The starting design is a 72-residue minibinder that lays two helices against a DUF2247 domain-containing protein from Pseudomonadota. The structures and binding effects described here are believable, but they are computed and have not been measured.

Target sequence: MIQAVFERIAKHGLTDWAVLLQGVCGIPSLLERLPTSCVENFANAELEKVAGNNPLLDVIVSLANDRDLPVSELCPQLQKMSEFQNADMQRARRIWRAVALEELLTNLDSDPLYGLIKLSEFWSSWEWPADAPLSMIPGAVTLPQHQYHSASNYDHVIHEHEQWLKDELAALNCRKAST

Starting design: MSEEEREEELKRLARVAKRQQKLLEKIQERINELENNPDASTEQVVDLFNLYVRLKAAFDKRFRRKLRRLRR

Computed backbone of the complex, before any changes:
């Protein structure tokens, strides 16, 4: 699951050291940990474009070649790289959330009951943020339960999430360009 | 360490060394391209040369360390 989400993040061009730090070292909303081979692959790609005077070159080399480092040694190095790059930890959290939602929507159950439960569980795991889609804000929707679980409401909720996702990914790409 | 484990580690070491050599060759090719480009600055060439030297030193140091482990 988490590696598929990470591959989607990479496809969007949104990978940075903060994204790797959160995937490997964890945040509450991510139930799995990213394999350390993903760090190795990213570090090798970074070595092709790093400046010759980069003071953290040895850290990148270690991350690129030491697949078997324990998390206790790996996480401080990822933290150091994130700080050097001035990587935005809140943006990285939003990247994980947005792309995890994209993966969920791609695999969502056609049955409205199970699909709506999965969407609710997703937003619960991300602590019901104020910027969630309207249908996921407590008290915002006042449909009778049979109508809430209808196919037409489910289609509406899915479309709402797809639009939310489009807007969120656009915002994340725009902030990347401001540096 | 068993004979099979030693052989697998040697194969891994060879794969890493090959990847490292390809990276150094790529950097060398970029240096050669810049040296033949009249629009390239000396700073660009020095930057890539410094990268090459530092990477080669780091790769050689790590290679020697791993060979010592295999002799134990």
């Amino acid at each position: 699951m988490i590696q598929a989400v990470f591959e989607r993040i990479a496809k969007h061009g949104l990978t940075d050291w903060a994204v790797l730090l959160q995937g490997v070292c964890g945040i509450p909303s991510l139930l799995e940990r990213l394999p350390t081979s993903c760090v190795e692959n990213f570090a090798n790609a970074e070595l092709e474009k790093v400046a010759g005077n980069n003071p953290l070159l040895d850290v990148i080399v270690s991350l690129a070649n030491d697949r078997d480092l324990p998390v206790s040694e790996l996480c401080p190095q990822l933290q150091k790289m994130s700080e050097f790059q001035n990587a935005d930890m809140q943006r990285a959290r939003r990247i994980w959330r947005a792309v995890a939602l994209e993966e969920l929507l791609t695999n969502l159950d056609s049955d409205p009951l199970y699909g709506l439960i999965k969407l609710s569980e997703f937003w619960s795991s991300w602590e019901w943020p104020a910027d969630a889609p309207l249908s996921m804000i407590p008290g915002a929707v006042t449909l009778p339960q049979h109508q809430y679980h209808s196919a037409s409401n489910y289609d509406h909720v899915i479309h709402e999430h797809e639009q939310w996702l489009k807007d969120e990914l656009a915002a994340l790409n725009c902030r990347k360009a401001s540096t | 360490m068993s004979e099979e484990e030693r052989e697998e580690e040697l194969k891994r070491l060879a794969r890493v060394a090959k990847r490292q050599q390809k990276l150094l060759e790529k950097i060398q090719e970029r240096i050669n391209e810049l040296e033949n480009n009249p629009d390239a600055s000396t700073e660009q060439v020095v930057d890539l040369f410094n990268l090459y030297v530092r990477l080669k030193a780091a790769f050689d140091k790590r290679f020697r360390r791993k060979l010592r482990r295999l002799r134990r």

The binder's first helix makes mostly polar contacts with the target's Glu40, Asn44, Glu48 and Asn65. Its second helix runs from the target's Gly52 loop, over a hydrophobic patch at Leu57 and Val61, to Asp66. Each round alters the working design, the best one so far, and every substitution is in the binder.

Problem: What does R12L/F59V do? Arg12, in the first helix, sits near the target's like-charged Arg67, and Phe59, in the second, rests on Val61.

Solution: Predicted affinity falls sharply, and no reliable pose emerges. Valine may be too short to cover Val61, though Leu12 could share the blame.

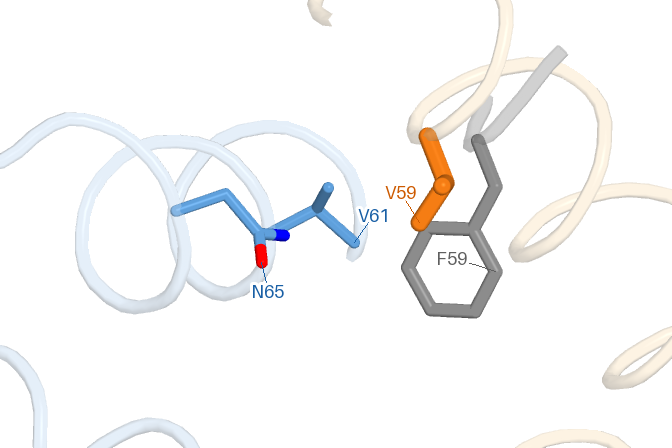
F59V beside the target's Val61 and Asn65, with the old side chain gray, the new one orange and target residues blue. In every panel, a dashed line is a polar contact in that particular model; the description keeps to bonds found in a majority of the models.

Problem: How does L51I/K66Y fare? In the second helix, Leu51 nestles against the target's Val50, Gly52 and Leu57, while Lys66 only grazes Asn65 and Asp66.

Solution: The variant is a much poorer predicted binder, with no dependable placement. Isoleucine branches nearer the backbone than leucine and may fit less well, but its effect cannot be separated from Tyr66's.

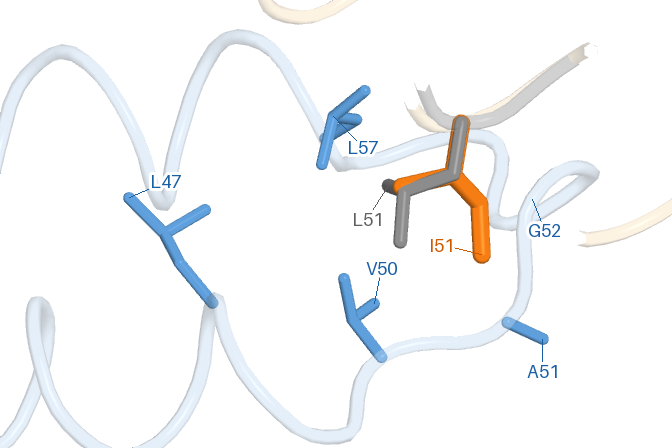
L51I, overlaid on the earlier pose, near the target's Val50, Gly52 and Leu57.

Problem: What about R54L/K66T? Arg54, in the second helix, hydrogen-bonds to the target's backbone at Gly52 and Asn54 and leans on Leu57. Lys66 is peripheral.

Solution: The pair is predicted to diminish binding greatly, leaving the pose uncertain. Leucine's side chain cannot donate hydrogen bonds, so the loop probably loses an anchor.

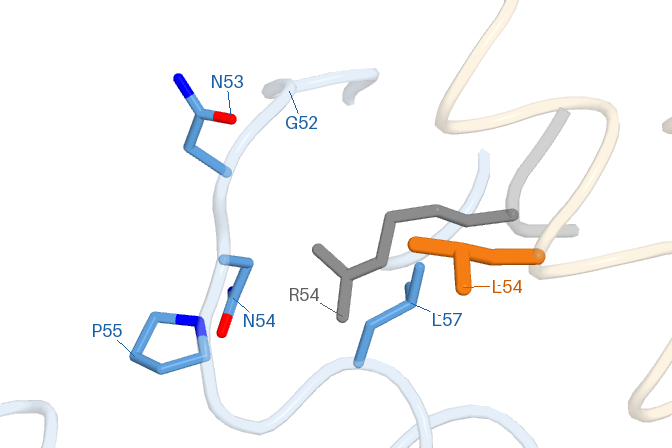
R54L beside the target's Gly52, Asn54 and Leu57.

Problem: What follows from K26E/R62E? Lys26, in the first helix, forms a salt bridge with the target's Glu48. Arg62, in the second, forms one with Asp66 and touches Ser62.

Solution: Predicted affinity falls, and the binder cannot be placed with confidence. Both substitutions would put an acid opposite an acid, likely turning attraction into repulsion.

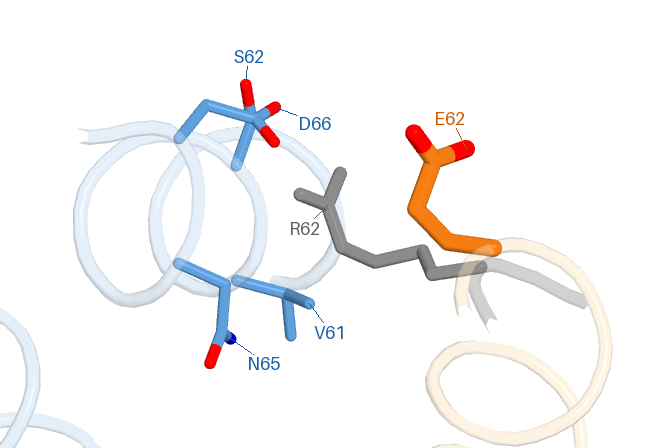
R62E, overlaid on the earlier pose, near the target's Ser62 and Asp66.

Problem: How does L23R/A58L compare? Leu23, in the first helix, lies against the target's Leu47 and Glu48, and Ala58, in the second, meets Val61.

Solution: This is a far better predicted binder and becomes the working design. Arg23 keeps the Leu47 contact, hydrogen-bonds to Asn44's side chain and backbone, and takes over the Glu48 salt bridge from Lys26. Leu58 spreads across Leu57, Asp58 and Val61. Nearby, the binder's Gln20 gains a hydrogen bond to Asn44, while its Arg19 loses one to Asn65. Polar pairing and fuller hydrophobic packing may both contribute.

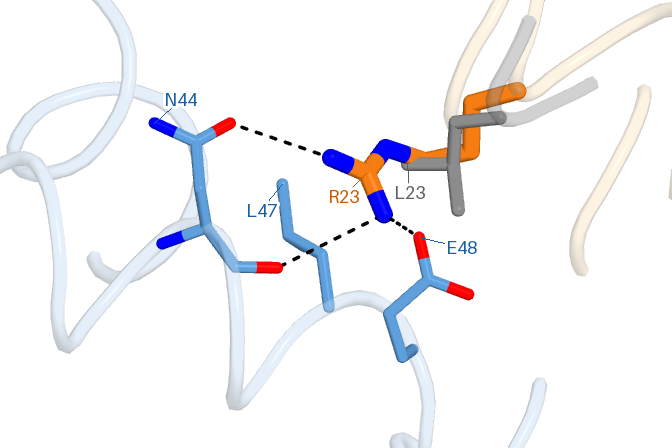
L23R beside the target's Asn44, Leu47 and Glu48.

Problem: What does E9A/D47M bring? Glu9, early in the first helix, is near the target's like-charged Asp68. Asp47, in the second, hydrogen-bonds to the Gly52 backbone.

Solution: Predicted affinity drops. Neither new residue holds a lasting contact, and the binder's Leu51 slips off Val50 and Leu57. Losing the hydrogen bond may loosen this end of the interface.

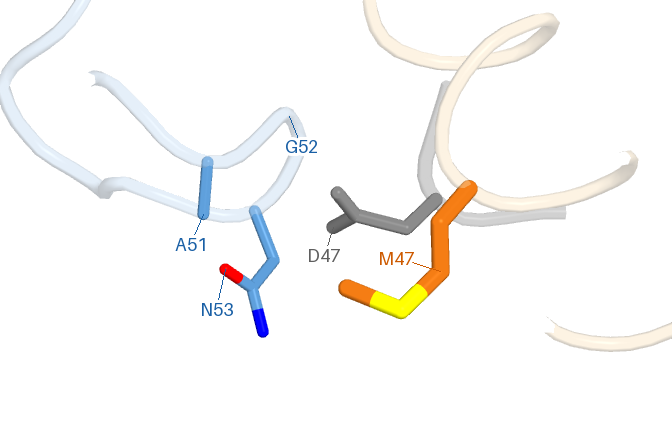
D47M near the target's Ala51, Gly52 and Asn53.

Problem: How does the design respond to L51F/F59L? Leu51 touches the target's Val50, Gly52 and Leu57, and Phe59 covers Val61.

Solution: It becomes a much poorer predicted binder. Phe51 keeps the same partners, but Leu59 only brushes Val61 and Asn65. The binder's Asp47 loses Gly52, and its Leu55 loses Leu57. A bulkier residue at 51 and a smaller one at 59 may unseat the helix.

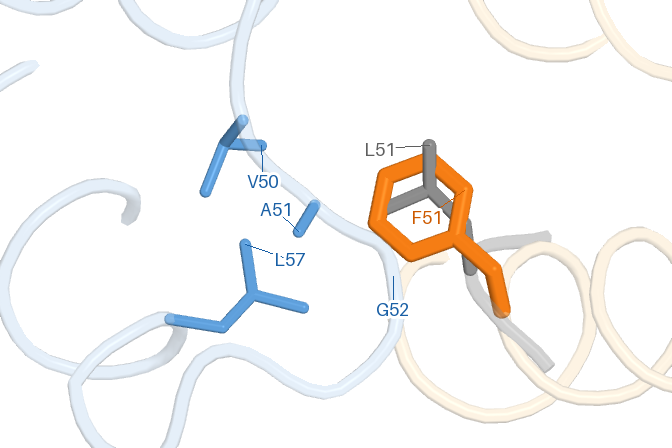
L51F beside the target's Val50, Gly52 and Leu57.

Problem: What is the effect of L51V/R69Y? Leu51 sits between the target's Gly52 loop and Leu57, while Arg69, late in the second helix, pairs with Asp68.

Solution: Predicted affinity falls steeply, with no trustworthy pose. Valine has less reach than leucine and tyrosine cannot form the salt bridge, so either could be responsible.

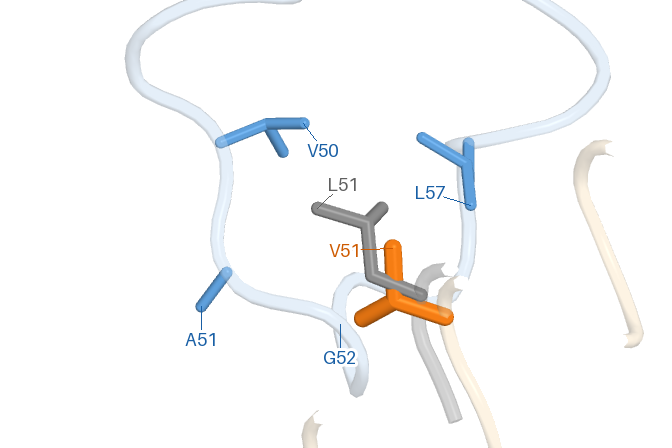
L51V beside the target's Val50, Gly52 and Leu57.

Problem: What comes of R19D/L51P? Arg19, in the first helix, forms a salt bridge with the target's Glu40 and lies along Asn44. Leu51 contacts Val50, Gly52 and Leu57.

Solution: These substitutions are predicted to diminish binding severely, and no clear pose remains. Aspartate would repel Glu40, and proline probably distorts the second helix.

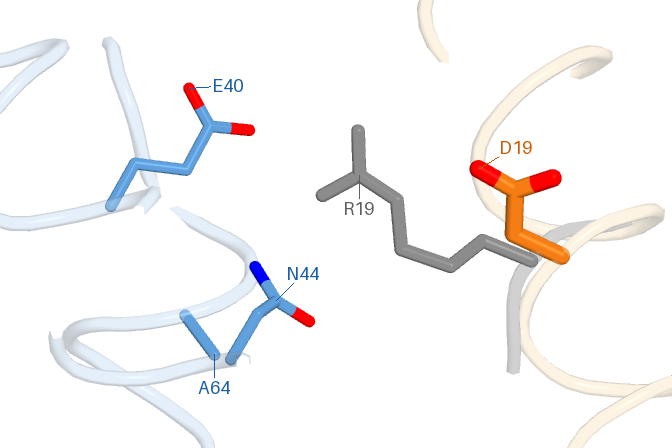
R19D, overlaid on the earlier pose, near the target's Glu40, Asn44 and Ala64.

Problem: How does D47F/R54L perform? Both original residues hydrogen-bond to the target's Gly52 backbone, and Arg54 also reaches Asn54 and Leu57.

Solution: The result is a far poorer predicted binder whose placement is unresolved. Exposed loop backbone generally needs polar partners, which these hydrophobic side chains cannot supply.

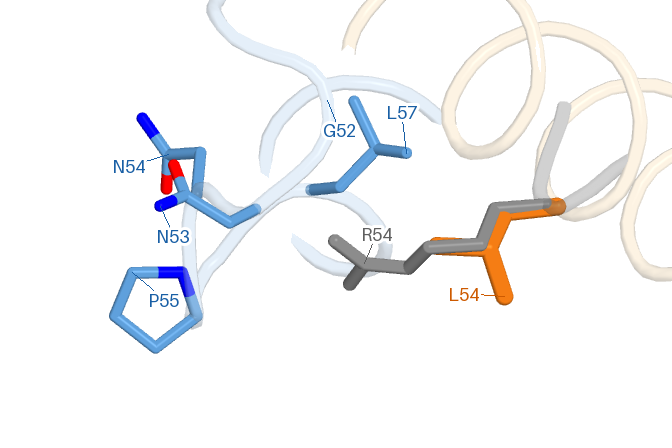
R54L, overlaid on the earlier pose, near the target's Gly52, Asn54 and Leu57.

Problem: What happens with R23H/N50S? Arg23 engages the target's Asn44, Leu47 and Glu48. Asn50, in the second helix, hydrogen-bonds to the Gly52 backbone.

Solution: Predicted affinity falls, and the modelled binder moves to another surface. There His23 touches the target's Leu116, Ile117 and Tyr148 and hydrogen-bonds to Ser120 and His149, while Ser50 finds no consistent partner. Histidine, shorter and mostly neutral, probably cannot replace arginine at the original site.

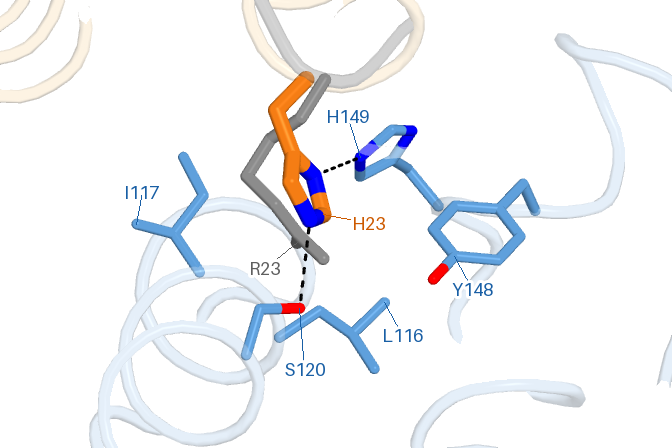
R23H, with the old binder overlaid on the new pose, near the target's Leu116, Ser120 and His149.

Problem: Where does D47H/L55I lead? Asp47 bonds to the target's Gly52 backbone, and Leu55, in the second helix, rests on Leu57.

Solution: Predicted affinity is much lower, and the pose is in doubt. Histidine may miss aspartate's hydrogen-bond geometry, or isoleucine may sit awkwardly on Leu57.

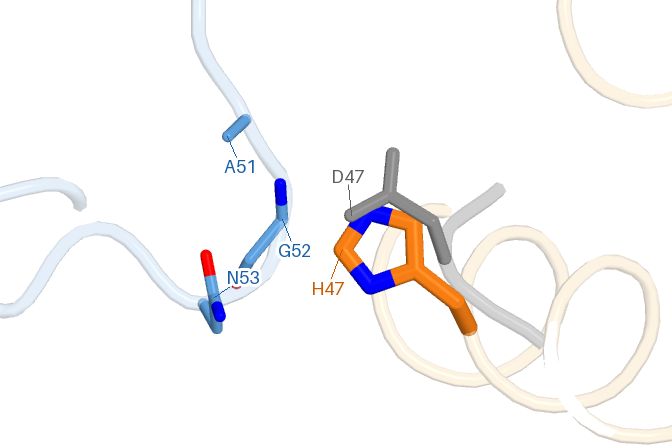
D47H near the target's Ala51, Gly52 and Asn53.

Problem: What does R19N/Q20Y change? Arg19 contacts the target's Glu40 and Asn44, and its neighbor Gln20 hydrogen-bonds to Asn44 and Asn65.

Solution: The variant is a far poorer predicted binder and lacks a convincing pose. Asparagine gives up the positive charge facing Glu40, and tyrosine may be too bulky to link the target's asparagines.

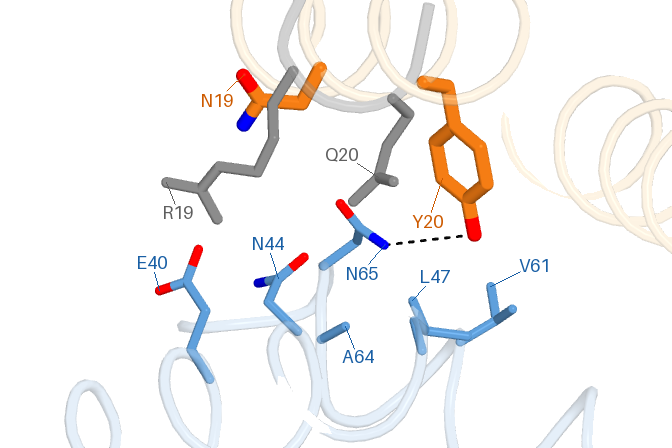
R19N/Q20Y beside the target's Glu40, Asn44 and Asn65.

Problem: What does R12Y do alone? Arg12 now lies against the target's Arg67, positive charge beside positive charge.

Solution: It is predicted to boost binding and joins the working design. Tyr12 touches Glu40, Asn65 and Arg67, hydrogen-bonding to Glu40 and to the backbone of the other two. The binder's Glu9 gains a salt bridge with Arg67, although its Arg15 is now near that residue too. The gain likely combines charge relief with a ring that both packs and hydrogen-bonds. Leucine also removed the charge in the first round, but F59V obscures that comparison.

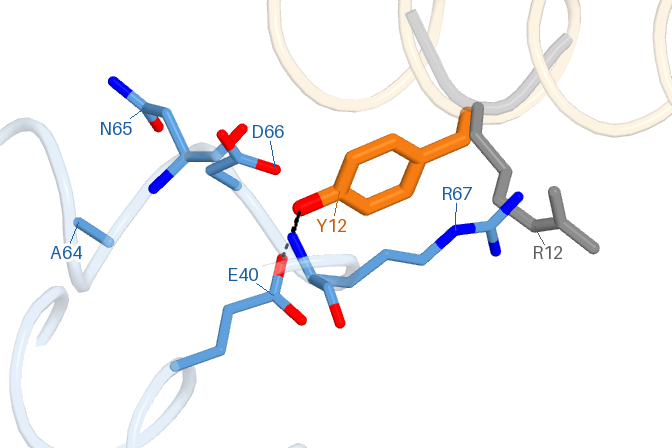
R12Y beside the target's Glu40, Asn65 and Arg67.

Problem: How does N50T/R62F turn out? Asn50 hydrogen-bonds to the target's Gly52 backbone, while Arg62 touches Ser62 and pairs with Asp66.

Solution: Predicted affinity rises, and both substitutions are carried forward. Thr50 rests on Gly52, and Phe62 lies across Asn65 and Asp66. The binder's Arg65 picks up the Asp66 salt bridge, while its Tyr12 lets go of Glu40. The design seems to gain packing while keeping Asp66 paired, though neither substitution is tested alone.

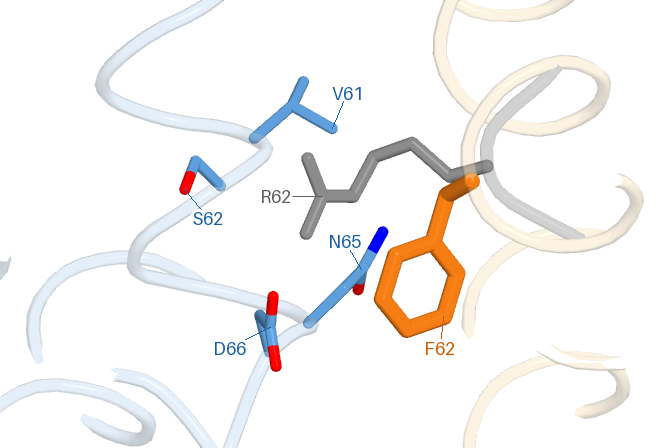
R62F beside the target's Ser62, Asn65 and Asp66.

Problem: What about Y12W/R65Q? Tyr12 lies against the target's Arg67 and bonds to the backbone there and at Asn65. Arg65, in the second helix, pairs with Asp66.

Solution: Predicted affinity is essentially unchanged, so the working design stays. Trp12 rests on Asp66 and Arg67, and Gln65 makes no persistent contact. The larger ring may offset the lost polar interactions, or those may matter little.

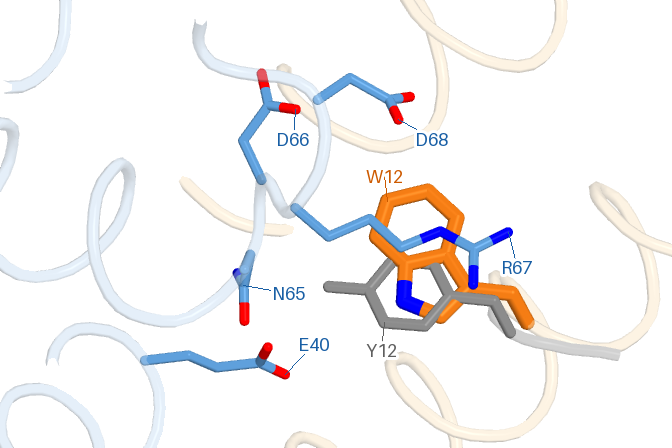
Y12W beside the target's Asp66 and Arg67.

Problem: What does L55P do? Leu55 meets the target's Leu57 from the middle of the second helix.

Solution: This single substitution is predicted to diminish binding greatly, and no credible pose is found. Proline lacks the backbone hydrogen a helix needs, so it probably bends the helix as well as removing leucine's contact.

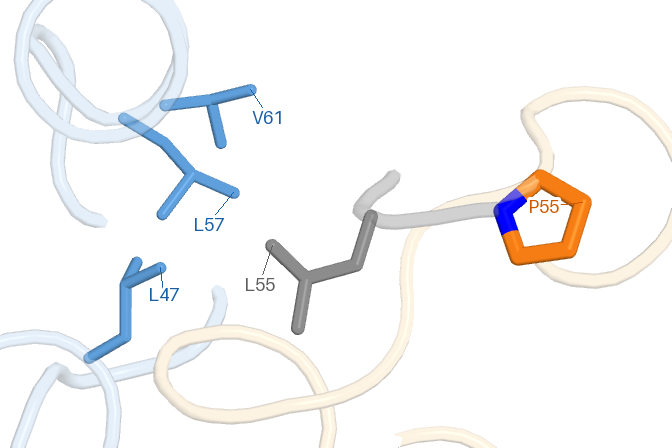
L55P, overlaid on the earlier pose, near the target's Leu47, Leu57 and Val61.

The best design overall carries R12Y/L23R/N50T/A58L/R62F. It is a far better predicted binder than the start, with a confidently modelled interface.

Final design: MSEEEREEELKYLARVAKRQQKRLEKIQERINELENNPDASTEQVVDLFTLYVRLKALFDKFFRRKLRRLRR

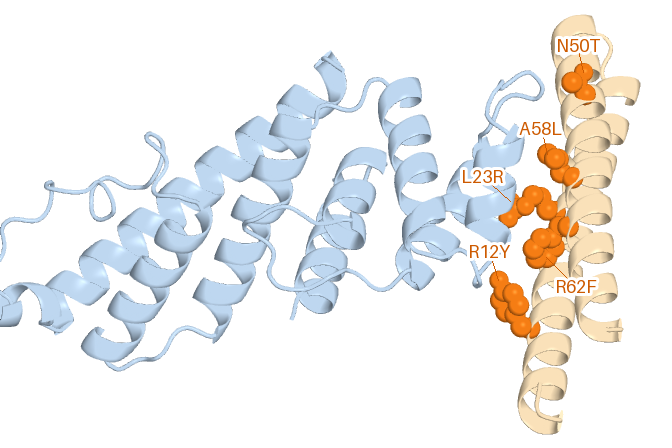
The final complex, with the target pale blue, the binder pale orange and side chains that differ from the start as orange spheres.

The predictions favor a first helix with arginines at 19 and 23 facing the target's Glu40 and Glu48, Gln20 linking its Asn44 and Asn65, and an aromatic residue at 12 against its Arg67. On the second helix, they favor leucines at 51, 55 and 58 and phenylalanine at 59 over the target's Leu57 and Val61. The binder's Asp47 and Arg54 hold the Gly52 loop by its backbone, helped by Thr50 alongside, while Phe62 covers the target's Asn65 and Asp66 with basic residues nearby.

They disfavor acids opposite the target's acids, hydrophobic replacements at 47 and 54, smaller side chains at 59, and proline within the second helix. Every variant replacing Leu51 also fares much worse, although each carries a second substitution. Because most rounds change two residues together, the evidence for these patterns is firmer than for any one position.